Tuning a minibinder against a capsule biosynthesis phosphatase

The target is a CpsB/CapC family capsule biosynthesis tyrosine phosphatase from Nonlabens, or possibly one domain of it. The site spans helices, strands and loops, and mixes hydrophobic side chains with charged ones, especially lysines.

The target sequence: MSKNLKPILAHPERYRYIKSIDAYQDLKDRGFELQLNLLSLTEHYGEDSFQKAKSLLDKGMYEFIGTDAHKPSHLKKIKTIKIKKNQIDSIKKLVENHKLIFNI

The starting design, a 93-residue minibinder: SRRFVENLLNARDELLEALEELEDDSERVKGLKRFLRELKEKAEEAAREGDRRELKRLARRFLDKFGEVLEVKADHDDDFSVFPPVFQFFANN

The two are predicted to dock like this:
């Protein structure tokens, strides 16, 4: 059975023109799905992106997670990321969504 | 693919090491460790046989167990390391 074809926004936390969590919710209400860039949970892309990523993750607003980590310096930064207890349900949601789209 | 299996086993190593460092002798944690130990041999065998269906099955089960490891870690710490190889594994596949 075919699933709907919802558009996916990659790393929306990096878009400087989006100023509030309500604006992200508006996008989701219009049918967009959100994909977190894992490096955004560091300060790699700056504090604005970091705070947005943290807020969106805390609120369970992402459907997918991606990484652009391909250098040792990126991997070192990712090791500094801490998961908080209140984020577990959000992370389990991401894991479940990715299980549905595995491609070997 | 060899890259898929390598990424899965790197992620498995990370979780098993974290559980082995945890001072928790509960049956839940013992079961998680046993699963992760057995996963290595099963994944390597499936890879040698080119059994992509079995590799996908093992990967999905691994991710179910990852969810359980997150719950165990949350019971012991208010925050904890993200397990980078695990996110690399499921985000890239």

Every structure here, and every gain, loss or tie, is computed rather than measured.

What happens with valine in place of the binder's Phe87 and glycine in place of Gln88? These fourth-helix mutations are expected to hurt badly. Val87 still touches the target's Leu38 and Ile65 but no longer reaches Ile83 or Ile91, and the binder's Val82 loses its backbone hydrogen bond to target Ile81. Glycine may also loosen the helix.

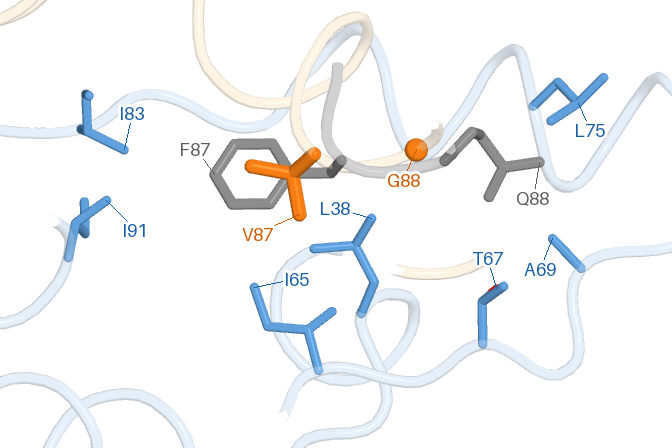
Valine at 87 and glycine at 88 near target Leu38, Ile65 and Thr67, with old side chains gray, new ones orange and target residues blue. Here and below, any dashes link polar atoms that lie close in one sampled model; the description keeps to bonds found in a majority of the models.

How about glycine in place of Asp64 and leucine in place of both Phe80 and Phe87? This is expected to be a much weaker binder than the start. The third helix loses its salt bridge to target Lys99, the binder's strand loses its backbone bond to target Ile83, and Leu87 reaches only target Leu38.

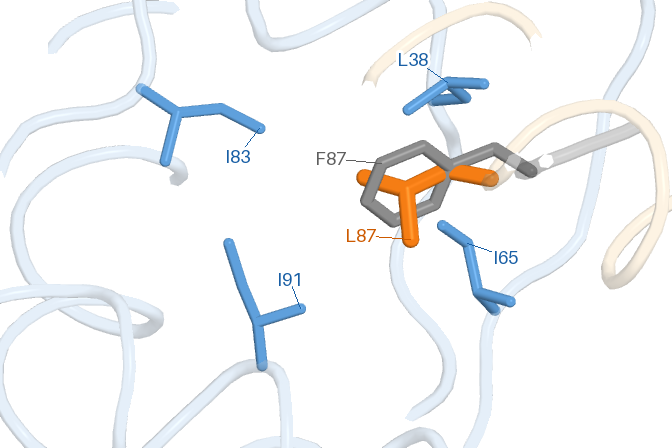
Leucine in place of Phe87, with target Leu38, Ile65, Ile83 and Ile91.

What do alanine in place of Arg60 and glutamate in place of Asp79 do? They are expected to help, and both carry forward. Ala60 rests against target Lys99, whose backbone the arginine hydrogen-bonded. On the strand, Glu79 touches target Lys82 and Lys84 just as aspartate did. These contacts do not clearly explain the gain.

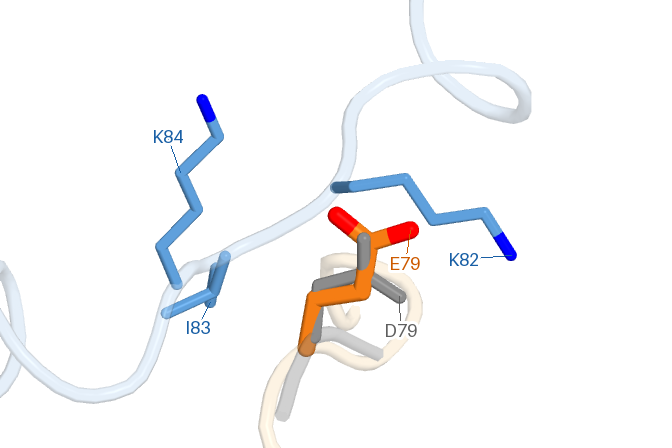
Glutamate in place of Asp79, with target Lys82, Ile83 and Lys84.

What about phenylalanine in place of Leu63, aspartate in place of Glu79 and tyrosine in place of Phe90? Against the best design so far, they are expected to hurt greatly. Phe90, in the fourth helix, lies against target Ile65, Val95 and His98, whereas Tyr90 meets only Ile101. Its hydroxyl may suit that largely hydrophobic patch poorly.

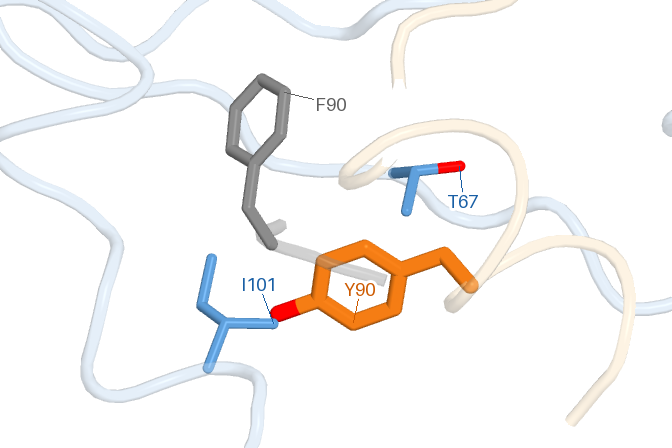
Tyrosine in place of Phe90 near target Thr67 and Ile101, with the old binder laid onto the new pose.

How does the design fare with tryptophan in place of Phe4, aspartate in place of Leu70 and tyrosine in place of Val82? A far weaker binder is expected, and it cannot be placed reliably on the target. Leu70 and Val82 both sat against target isoleucines, where a charge or a bulky ring plausibly fits badly.

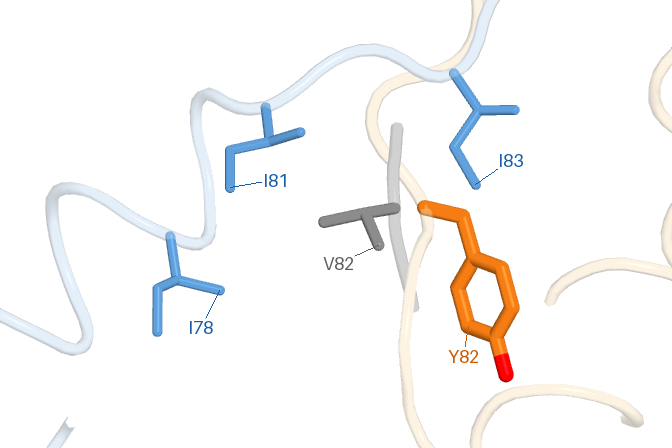
Tyrosine in place of Val82, laid onto the earlier pose beside target Ile78, Ile81 and Ile83.

What follows from tyrosine in place of Ala74, methionine in place of Val82 and tyrosine in place of Phe90? This round is expected to hurt badly. Tyr74 adds contact with target Lys85, but Met82 loses target Ile78, and position 90 loses its backbone hydrogen bond to target His98.

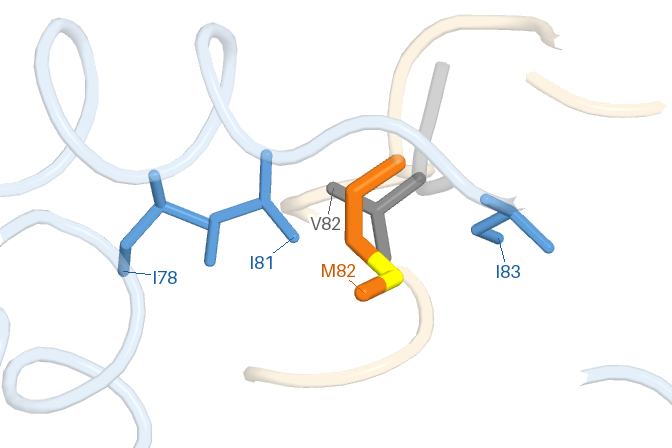
Methionine in place of Val82, with target Ile78, Ile81 and Ile83.

And tyrosine in place of Asp64 with glutamine in place of Phe90? Much weaker binding is expected, with no dependable structure of the complex. Removing the charge opposite target Lys99 and bringing a polar group toward target Ile65 and Val95 could both contribute.

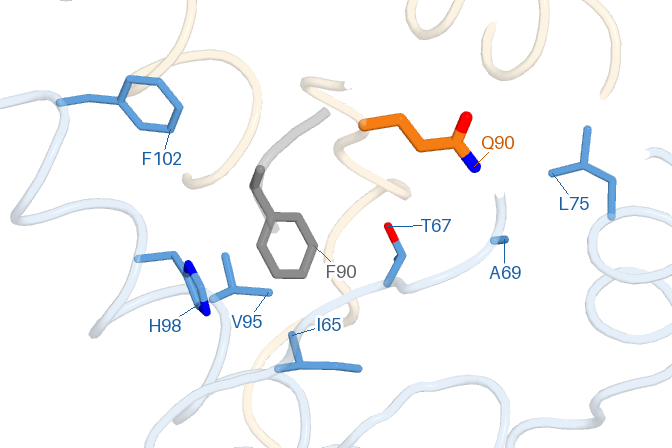
Glutamine in place of Phe90, laid onto the earlier pose near target Ile65, Val95 and His98.

What does aspartate in place of both Gly67 and Glu71 do? It is expected to make little difference, and is not kept. On the third helix, Asp67 leans on target Lys92 while Asp71 preserves the salt bridge to it, suggesting that a shorter acid can serve here.

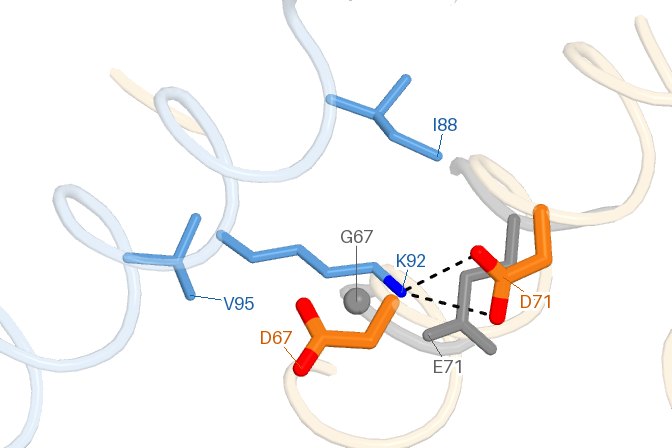
Aspartates in place of Gly67 and Glu71, with target Ile88, Lys92 and Val95.

How about tyrosine in place of both Phe80 and Phe90, with leucine in place of Phe89? These mutations are expected to hurt severely. The binder shifts, Leu89 lacks the old contact with target Phe102, and Tyr90 finds no lasting partner. Tyr80 keeps its backbone bond to target Ile83 but leaves Ile88.

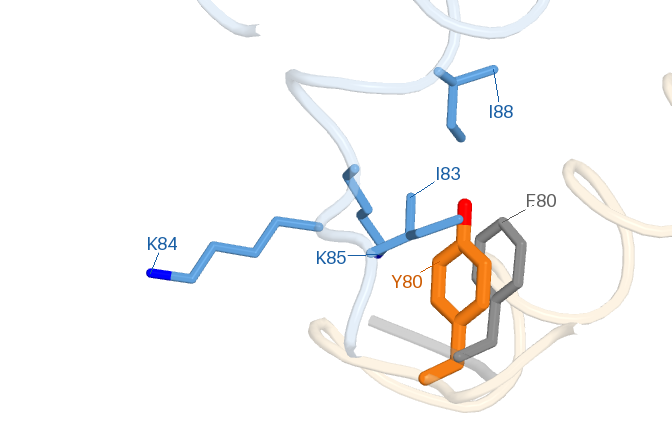
Tyrosine in place of Phe80, with target Ile83, Lys84, Lys85 and Ile88.

What happens with alanine in place of Glu71, tyrosine in place of Phe80 and leucine in place of Phe90? The result is expected to be a much weaker binder. Alanine cannot form the salt bridge to target Lys92, and Leu90 misses target Val95. Tyr80 keeps the old contacts, though the binder's Leu70 comes away from target Ile88.

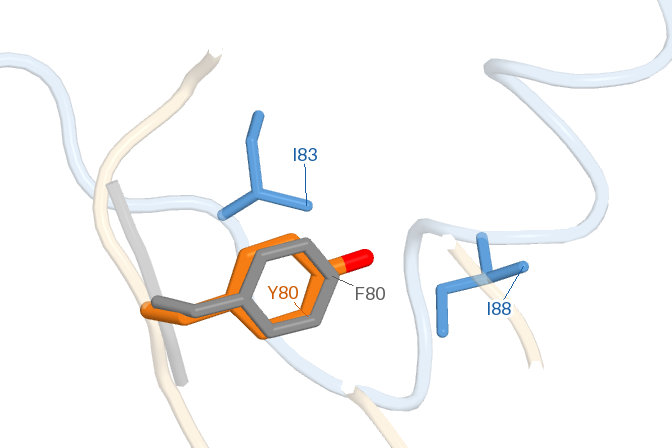
Tyrosine in place of Phe80, with target Ile83 and Ile88.

What about arginine in place of Lys56 and leucine in place of both Phe87 and Phe90? This is expected to be a stronger binder, and becomes the best design so far. Leu90 keeps phenylalanine's partners, Leu87 holds target Leu38 and Ile65 while giving up Ile83 and Ile91, and Arg56 only grazes the target. Elsewhere, the binder's Phe66 picks up target Ile91, and its Asp78 gains a salt bridge to target Lys85. Each leucine appeared earlier in a losing combination, so perhaps the smaller side chains settle better together, though no single mutation can be credited.

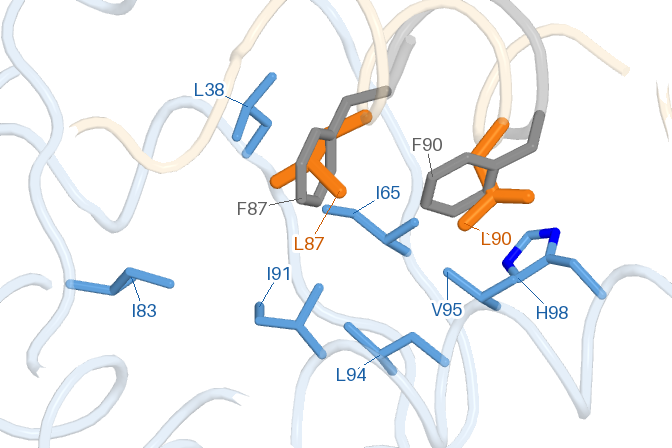
Leucines in place of Phe87 and Phe90, with target Leu38, Ile65, Val95 and His98.

How do valine in place of Leu63, phenylalanine in place of Leu70 and glutamate in place of Asp77 fare? They are expected to hurt greatly. The binder sits differently, with Phe70 against target Leu75 and Lys79 instead of Ile88 and Ile91, and Val63 away from target Val95. The original fit may depend on leucine's shape.

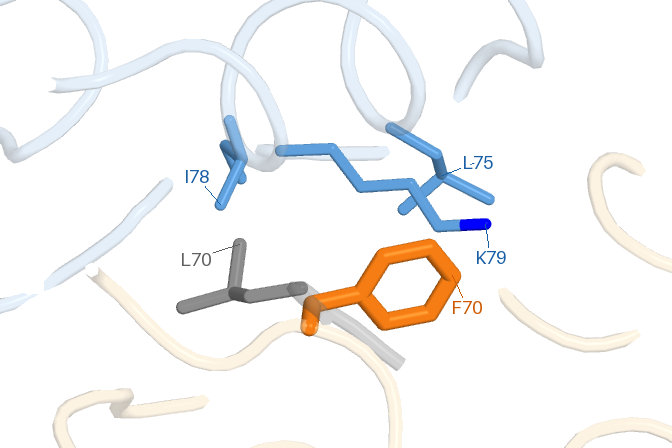
Phenylalanine in place of Leu70 near target Leu75, Ile78 and Lys79, with the old binder laid onto the new pose.

What comes of aspartate in place of Ser81 and tryptophan in place of Leu87? A far weaker binder is expected. Yet Asp81 gains a salt bridge to target Lys82, and Trp87 adds target Ile91 and Val95. The large ring may crowd its neighbors, since the binder's Phe66 loses target Ile91 and its Gln88 loses target Leu38.

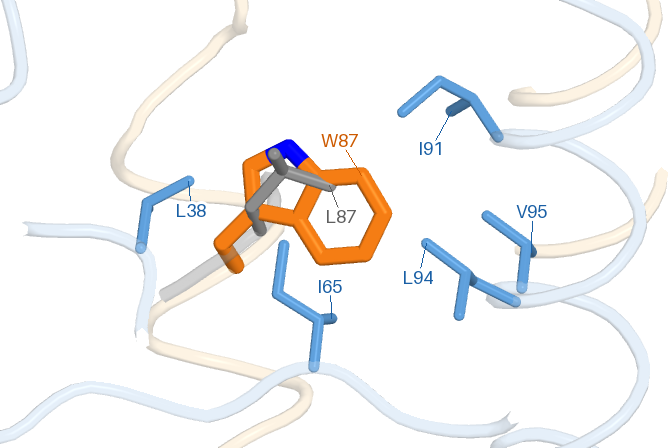
Tryptophan in place of Leu87, with target Leu38, Ile65, Ile91 and Val95.

And asparagine in place of Asp64 with tryptophan in place of Phe66? The pair is expected to hurt badly. Trp66 keeps the same partners, but the salt bridge to target Lys99 becomes a hydrogen bond. The binder's Asp78 also loses its backbone bond and salt bridge to target Lys85.

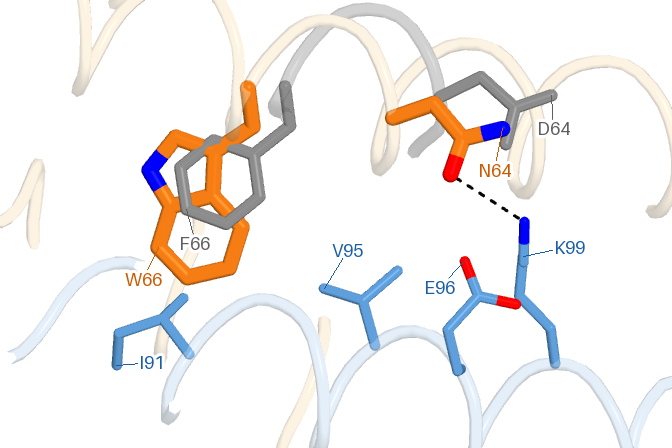
Asparagine at 64 and tryptophan at 66, with target Ile91, Val95, Glu96 and Lys99.

What do phenylalanine in place of Leu70 and leucine in place of Phe80 do? Binding is expected to be much weaker. The binder shifts, Phe70 loses target Ile91, and Leu80 only brushes target Ile83. Backbone bonds to target Ile81, Ile83 and Lys85 disappear, suggesting that Phe80 helps hold the strand in position.

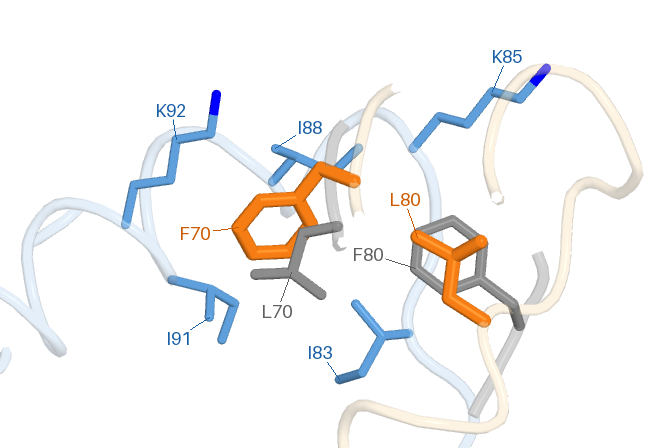
Phenylalanine at 70 and leucine at 80, with target Ile83, Lys85, Ile88 and Ile91.

How about methionine in place of Ser1, serine in place of Asp64 and asparagine in place of Gln88? This round is expected to hurt. Position 1 stays clear of the interface, while Ser64 offers target Lys99 a hydrogen bond without a charge. Asn88 seems too short to keep glutamine's hydrogen bonds to target Thr67 and the Ala69 backbone.

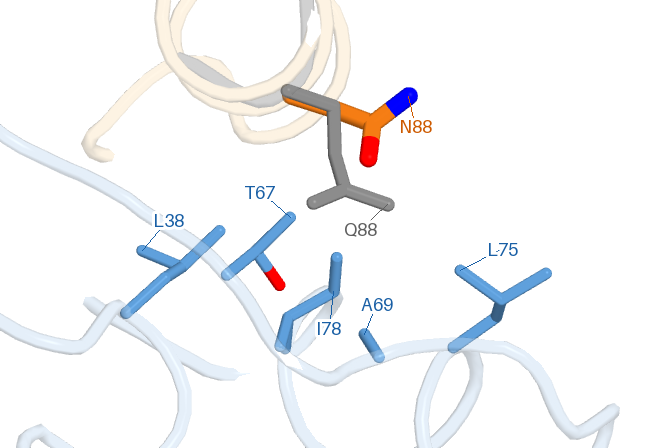
Asparagine in place of Gln88, with target Leu38, Thr67, Ala69 and Ile78.

What happens with arginine in place of Asn7, aspartate in place of Glu71 and methionine in place of Leu90? Binding is expected to stay about the same, and the mutations are not kept. Arg7 makes no lasting contact, Asp71 retains the salt bridge to target Lys92, and flexible, hydrophobic Met90 keeps leucine's partners while adding target Leu94.

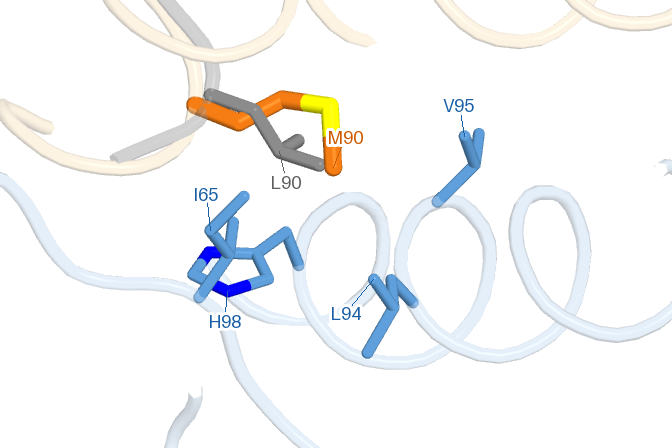
Methionine in place of Leu90, with target Ile65, Leu94, Val95 and His98.

The best design overall carries Arg56, Ala60, Glu79, Leu87 and Leu90, and is expected to be a stronger binder than the start, with a confidently predicted interface.

Its sequence: SRRFVENLLNARDELLEALEELEDDSERVKGLKRFLRELKEKAEEAAREGDRRELRRLAARFLDKFGEVLEVKADHDDEFSVFPPVLQFLANN

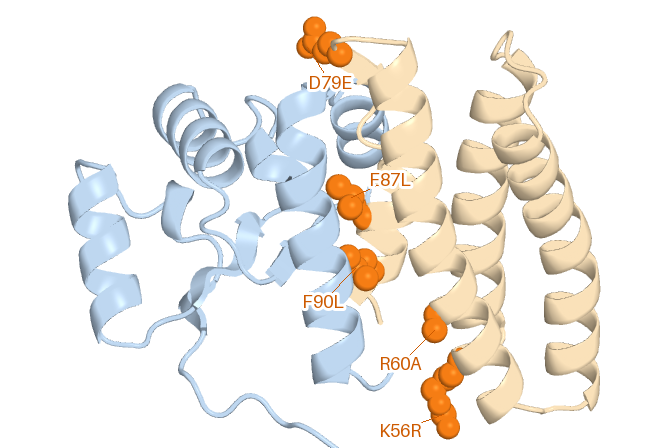
The final complex, with the target pale blue, the binder pale orange and side chains that differ from the start as orange spheres.

So what does this target want? Because the mutations came in groups, lessons about single positions are inferences. The predictions favor a binder whose backbone at positions 78, 80 and 82 pairs with target Lys85, Ile83 and Ile81, with phenylalanine at 80 and valine at 82 covering the nearby isoleucines. On the binder's third helix, they favor Leu63, Phe66 and Leu70 over target Ile88, Ile91 and Val95. Acids flank that patch: aspartate at 64 for target Lys99, and glutamate or aspartate at 71 for target Lys92.

On the fourth helix, the predictions favor medium-sized hydrophobic side chains around target Ile65, with leucine at 87 alongside leucine or methionine at 90, and glutamine at 88 to reach target Thr67. They disfavor designs with tyrosine or glutamine at 90, valine or tryptophan at 87, no charge at 64, or any of the replacements tried for Leu70, Phe80 and Val82.